# Mutating a minibinder against Ectothiorhodospira lysyl-tRNA synthetase

The target is a class 2 lysyl-tRNA synthetase from Ectothiorhodospira, or possibly one domain of it.

Target sequence: MDKSRLYRHAKELRQQSTDAENLLWYHLRGRRMWGLKFRRQKVIGPYIVDFVCIEAGLIIEADGGQHADRCLRDSERSAFLEQRGFEVLRFWNHEILLETECVLRQIWEVLDRRG

Starting binder: RSAFDELLASLRENSPEDRWVVELVRRKRKYKAVFREVVRENPARFAEALESSSPEELLEAAAKLDISPERRREFESFVELVPPGQFERFLRAD

Backbone model:
């Protein structure tokens, strides 16, 4: 892979992460889901979570597909947050961008169950 | 009419302040469609790359195709969006 292609690849990955997070936020902001307040980039313990609804105890994380070697750290993060009463939903960026309705339905249904 | 159906309707709203959402979703769907078309038009060329599910091999297989620069960029954008191991799921019917 030449340097032009590598640079374009890295730039696209950053843009996809930004796009996925912004698309999720668009649907979570303004109490759009069940009238519930979501916050973005919230500190909980030693972690910064992508999205959280404190009232429902739900954390939502957007994740890139290149994290296979970080499974242990993700387990420790989830265990910490779950010990504090949060349920953690994780979605890959490509799921958010390519299967948006399925992602939104999952979030909607979890909130319904927890409310 | 469920409240979830009302949420989904906002994805299709075409107001000026929401246009970026509609355009983002349409663009990603276009990338998927172009990927499917290019692969289906050239099945032998992509067979090994799909079996390995390697982004690099998919890009190499596409490099010699005679397709427009726009279709090439859209194909490449899809390949970069999808993680290794996941490409075949997007070739299934619906």
């Amino acid at each position: 892979m030449d340097k032009s292609r590598l640079y374009r690849h890295a730039k696209e990955l950053r843009q996809q992460s930004t796009d996925a997070e912004n698309l999720l936020w668009y649907h979570l902001r303004g109490r759009r889901m069940w009238g519930l307040k979501f916050r973005r980039q919230k500190v909980i313990g030693p972690y910064i979570v992508d999205f959280v609804c404190i009232e429902a105890g739900l954390i939502i994380e957007a994740d890139g597909g290149q994290h296979a070697d970080r499974c242990l750290r993700d387990s420790e993060r989830s265990a910490f947050l779950e010990q504090r009463g949060f349920e953690v939903l994780r979605f890959w960026n490509h799921e958010i961008l390519l299967e948006t309705e399925c992602v939104l339905r999952q979030i909607w249904e979890v909130l319904d169950r927890r409310g | 009419r469920s409240a979830f159906d009302e949420l989904l309707a906002s994805l299709r709203e075409n107001s000026p302040e929401d246009r970026w959402v509609v355009e983002l979703v349409r663009r990603k769907r276009k990338y998927k469609a172009v990927f499917r078309e290019v692969v289906r038009e050239n099945p032998a060329r992509f067979a090994e790359a799909l079996e390995s599910s390697s982004p690099e091999e998919l890009l190499e297989a596409a490099a010699k195709l005679d397709i427009s620069p726009e279709r090439r960029r859209e194909f490449e954008s899809f390949v970069e969006l999808v993680p290794p191991g996941q490409f075949e799921r997007f070739l299934r019917a619906d």

Every structure and effect described here is a computed prediction, not a measurement.

## 1. E17D

The first reference is the starting binder, where E17 sits in helix 2 without any consistent contact with the target. E17D is likely a setback. The shorter aspartate doesn't engage the target either, and binder A3 loses touch with target W108. The local contacts don't explain the drop, though aspartate's lower helix propensity could contribute.

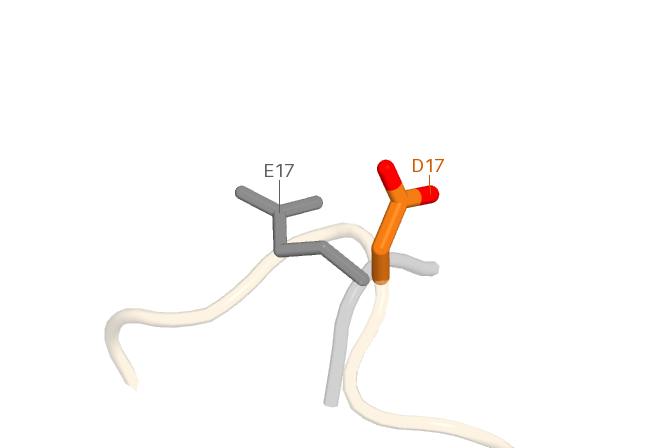
E17D, with the old side chain in gray and the new one in orange; target residues, blue in these close-ups, are too distant to appear. Only one of the repeated predictions is pictured each time, with dashes for its possible hydrogen bonds; some don't hold up in repeat predictions, and the text doesn't count them.

## 2. V21L

Binder V21, also in helix 2, rests against the ring of target Y26. After V21L, the predicted affinity for the target is much lower. The variant has no reliable binding pose from which to read new contacts. Leucine is just as nonpolar as valine but reaches farther, so my guess is that it runs out of room.

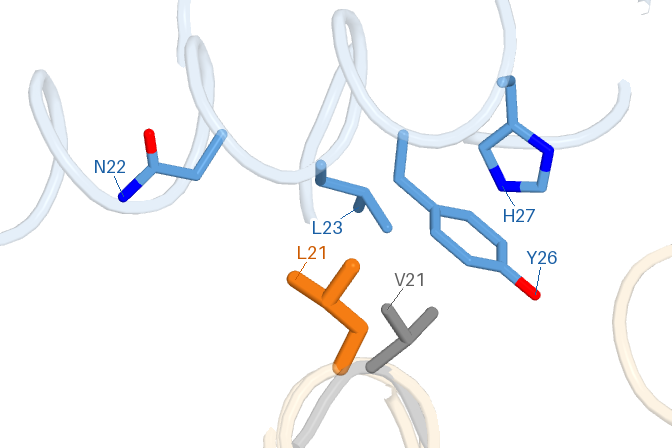
V21L near target N22, L23, Y26 and H27.

## 3. V21I

This mutation adds a carbon to the same valine beside target Y26 while keeping its beta branch. Here's the takeaway for V21I: predicted binding deteriorates, though less than with leucine. I21 touches both L23 and Y26 on the target. An added contact needn't mean a better fit, and both results suggest that this spot resists extra bulk.

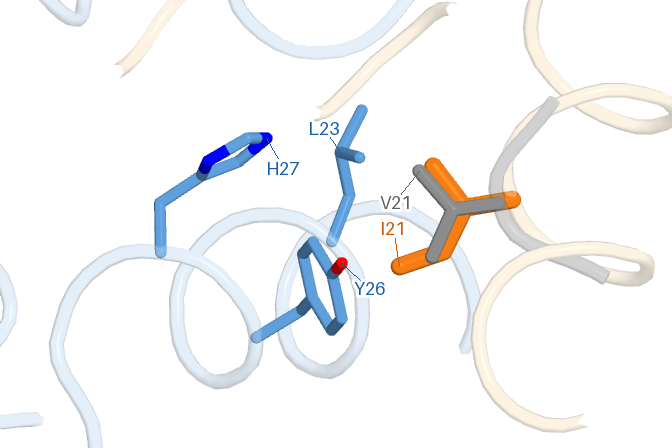
V21I with target L23, Y26 and H27.

## 4. E56M

E56, in binder helix 4, only grazes target M1. E56M is likely a wash. The new methionine does settle against M1, but chain ends tend to be mobile, and a nonpolar contact there may be worth little.

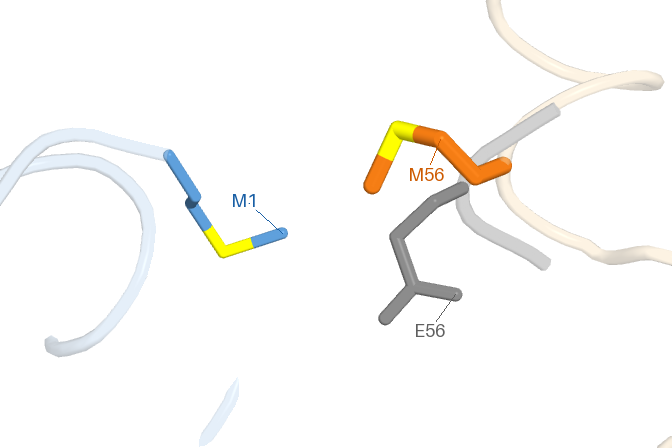
E56M beside target M1.

## 5. L81D

Binder L81, in helix 5, nestles against target Q16, H94 and L98. After L81D, the expected affinity is far lower, and the binder no longer has a dependable placement. Aspartate removes nonpolar surface and puts a charge where it would probably have to shed water. Either could spoil the fit against target L98 and its neighbors.

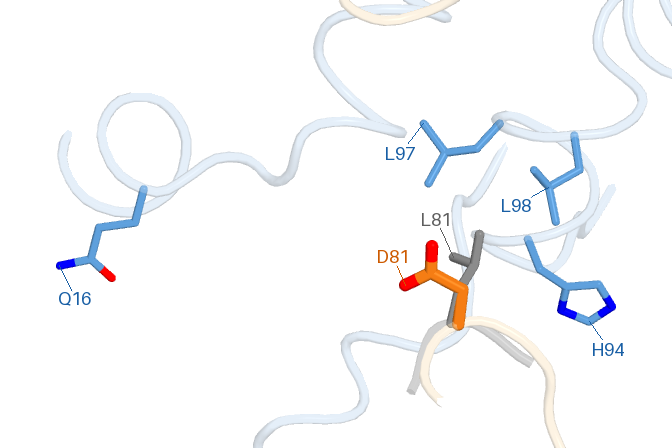
L81D among target Q16, H94, L97 and L98.

## 6. L59V

L59, in binder helix 4, brushes target R5. Here's the takeaway for L59V: predicted binding holds steady. Valine loses that faint contact. Elsewhere, binder L11 meets target Y26, binder F90 meets target H94, and binder R89 forms a salt bridge with target E95. None of this adds up to a gain, so the reference stays unchanged.

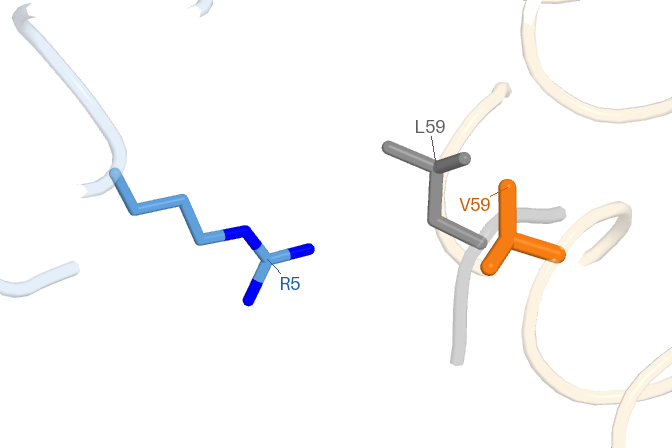
L59V near target R5.

## 7. R27K

Binder R27, in helix 2, forms a salt bridge with target D19. R27K likely makes no real difference. Lysine keeps the positive charge but has no lasting contact with the target. The bridge looks dispensable, perhaps because binder K28 also pairs with D19.

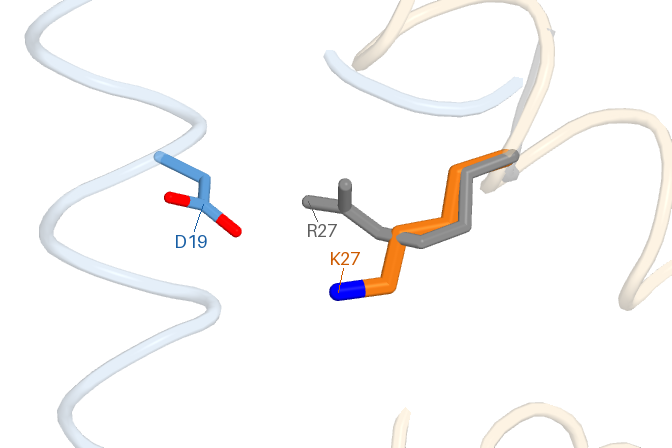
R27K alongside target D19.

## 8. L24E

L24, in binder helix 2, lies against target D19, L23 and L97. After L24E, the predicted affinity falls sharply, and no trustworthy pose emerges. Glutamate would bring a negative charge up against the target's leucines and close to its D19. Lost hydrophobic packing and charge repulsion are both plausible causes.

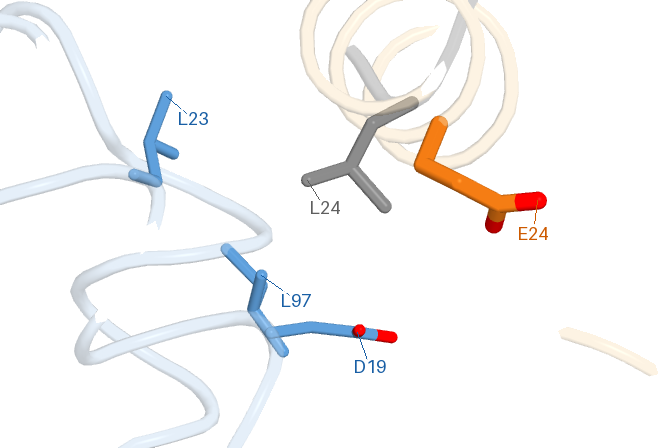
L24E with target D19, L23 and L97.

## 9. P83A

Binder P83 sits in the loop between helices 5 and 6, touching target H94. Here's the takeaway for P83A: predicted binding improves a lot. A83 contacts target W92 and makes a backbone hydrogen bond to H94. Proline has no backbone NH and restricts the chain's shape, so alanine may supply a missing donor or let the loop settle better.

The changes spread beyond the loop. Binder K28 gains a hydrogen bond to target Q16 and closer packing with D19, while binder E80 no longer crowds the like charge of target E12. Target L23 now meets binder V21 in place of L24. P83A is carried forward as the new reference.

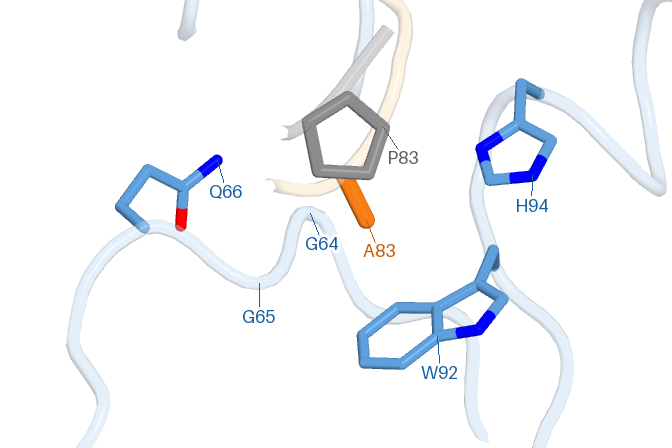
P83A near target G64, G65, Q66, W92 and H94.

## 10. F90Y

In the new reference, F90 in binder helix 6 leans on target H94 and L98. F90Y is likely neutral. Tyrosine keeps those contacts and adds a hydrogen bond to H94, and binder R89 reaches target H94 and E95.

Meanwhile, binder E80 is back near target E12, and binder A3 and V21 lose target W108 and L23, respectively. The gains and losses may simply cancel. The reference keeps its phenylalanine.

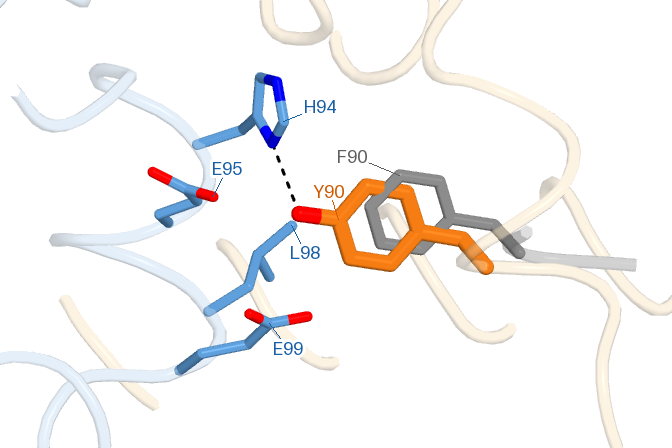
F90Y beside target H94, E95, L98 and E99.

## 11. K28S

Binder K28, in helix 2, hydrogen-bonds to target Q16, forms a salt bridge with D19, and lies along D19 and L97. After K28S, the computed affinity is lower. Serine only skims target L97 and L98, and a new backbone hydrogen bond between binder L81 and target Q16 doesn't make up the difference. Lysine probably suits this site because its carbon chain covers nonpolar surface while its charged tip reaches polar partners.

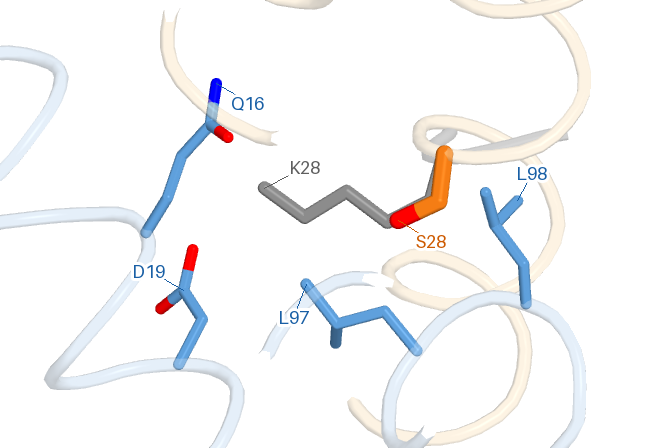
K28S among target Q16, D19, L97 and L98.

## 12. R29N

Next along binder helix 2, R29 makes only glancing contact with target L98. Here's the takeaway for R29N: expected binding is essentially unchanged. Asparagine has the same marginal contact, which suggests that neither arginine's length nor its charge matters much here.

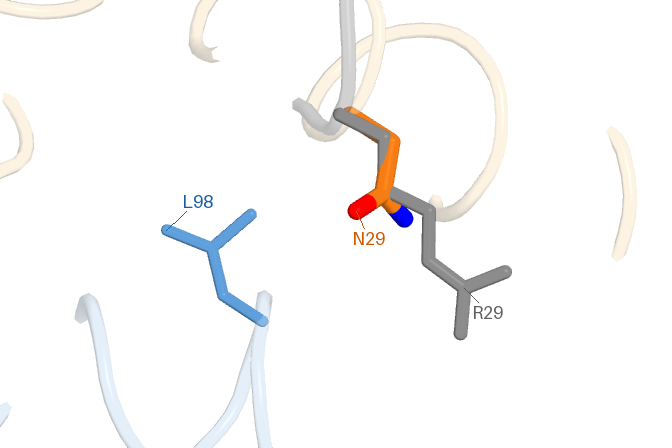
R29N near target L98.

## 13. E80L

E80, in binder helix 5, hydrogen-bonds to target H9 and sits against H9, E12 and L13. E80L is likely an improvement. Leucine gives up the hydrogen bond but keeps the packing. Binder L59 also comes to rest on target H9, and binder S77 on target E12.

A nonpolar side chain is presumably a better neighbor for target L13, and it removes a negative charge next to target E12. The reference now carries P83A+E80L.

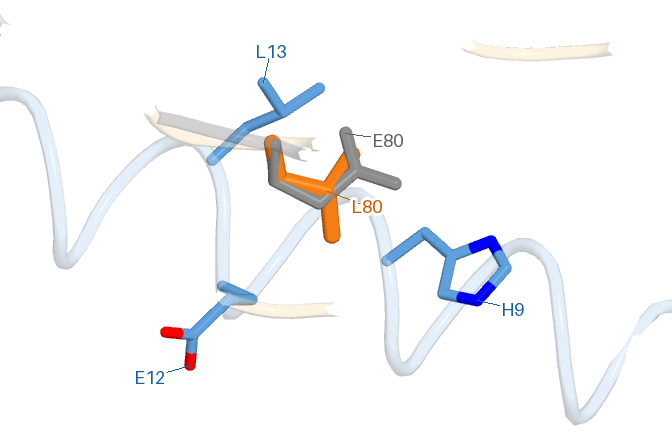
E80L with target H9, E12 and L13.

## 14. P55S

P55, in binder helix 4, just brushes target Q66. After P55S, the predicted affinity is about the same. Serine is equally peripheral to Q66, and a new contact between binder E76 and target H9 brings no clear benefit. Unlike P83A, this proline replacement yields no new backbone hydrogen bond to the target.

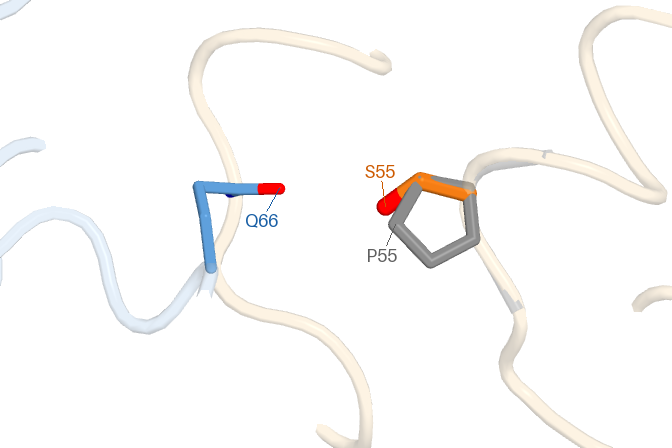
P55S near target Q66.

## 15. F90Y

This mutation is now made with E80L in place, where binder F90 still rests on target H94 and L98. Here's the takeaway for F90Y this time: predicted binding deteriorates sharply. Y90 again hydrogen-bonds to H94 and keeps the original contacts, and it also reaches target E99.

However, the whole binder sits differently. Its R73 and E76 form salt bridges with target E12 and R5, respectively, but its K28 loses packing against target D19, and the L59 and S77 contacts that came with E80L disappear. The hydroxyl was tolerated in variant 10, so its cost seems to depend on the background. It may conflict with the fit that L80 favors.

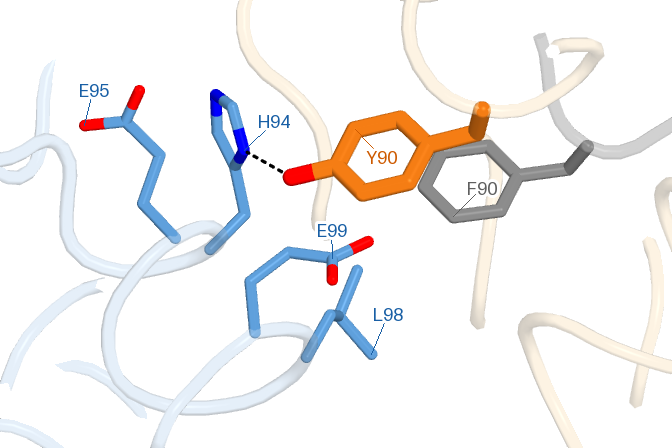
F90Y in the P83A+E80L background, with target H94, E95, L98 and E99.

## 16. E6R

E6, in binder helix 1, has no persistent partner on the target. E6R is likely a wash. Arginine finds no partner either, which probably explains why reversing the charge matters so little. The salt bridge between binder R12 and target E101 disappears without an evident penalty.

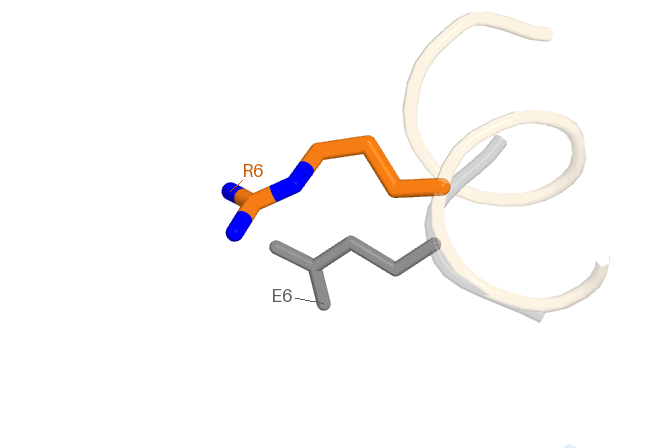
E6R, with no target residue close enough to be shown.

## 17. V21A

In the current reference, binder V21 touches target L23 and Y26. After V21A, the predicted affinity stays about level. Alanine keeps Y26 and loses L23, while binder L81 picks up target L97. Together with V21L and V21I, this suggests that the position accepts a smaller side chain more readily than a larger one, although those variants were made on the starting binder. The reference keeps valine.

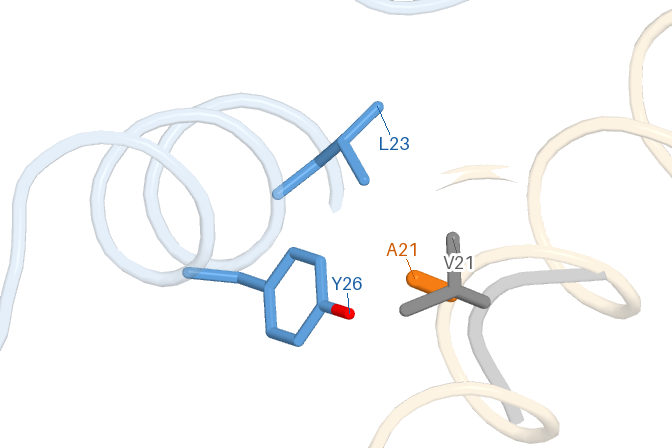
V21A beside target L23 and Y26.

## The resulting design

The best design overall is P83A+E80L. It has a confidently modelled interface and is predicted to bind far better than the starting binder.

Final binder: RSAFDELLASLRENSPEDRWVVELVRRKRKYKAVFREVVRENPARFAEALESSSPEELLEAAAKLDISPERRREFESFVLLVAPGQFERFLRAD

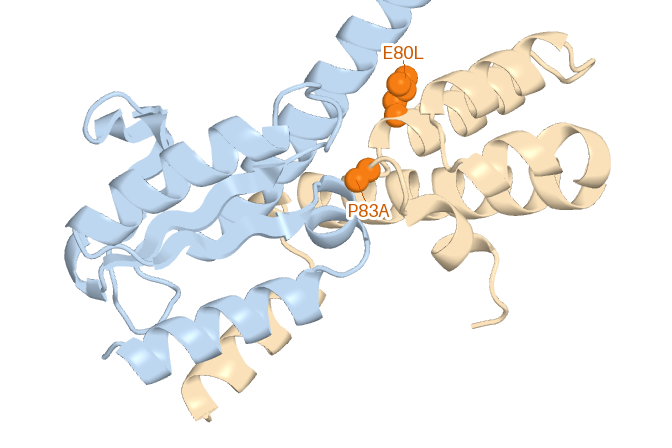
The final complex, with the target in pale blue, the binder in pale orange, and the side chains of L80 and A83 as orange spheres.

## What this target wants from a binder

The predictions favor nonpolar side chains at binder 24 and 81, facing the target surface around L97 and L98. An acidic replacement at either position is heavily penalized. Leucine is also preferred to glutamate at binder 80, against target H9, E12 and L13. At binder 83, alanine beats proline, apparently by letting the backbone engage target H94.

In the models, binder 28 benefits from lysine's reach and charge toward target Q16 and D19. Binder 21 is best kept to valine or alanine beside target Y26, avoiding leucine and isoleucine. Phenylalanine is the safer choice at binder 90, against target H94 and L98, since tyrosine is neutral in one background and costly in the other.

The modelled interface also includes binder F4 against target L104, R105 and W108, and binder D18 and W20 against target Y26, but no variant tests those positions. The mutations at binder 6, 27, 29, 55, 56 and 59 change little, while E17D shows that even a position without target contacts can carry a predicted cost. Overall, the predictions favor well-fitted nonpolar packing and an accessible loop backbone, with little reward for simply adding side-chain hydrogen bonds or salt bridges.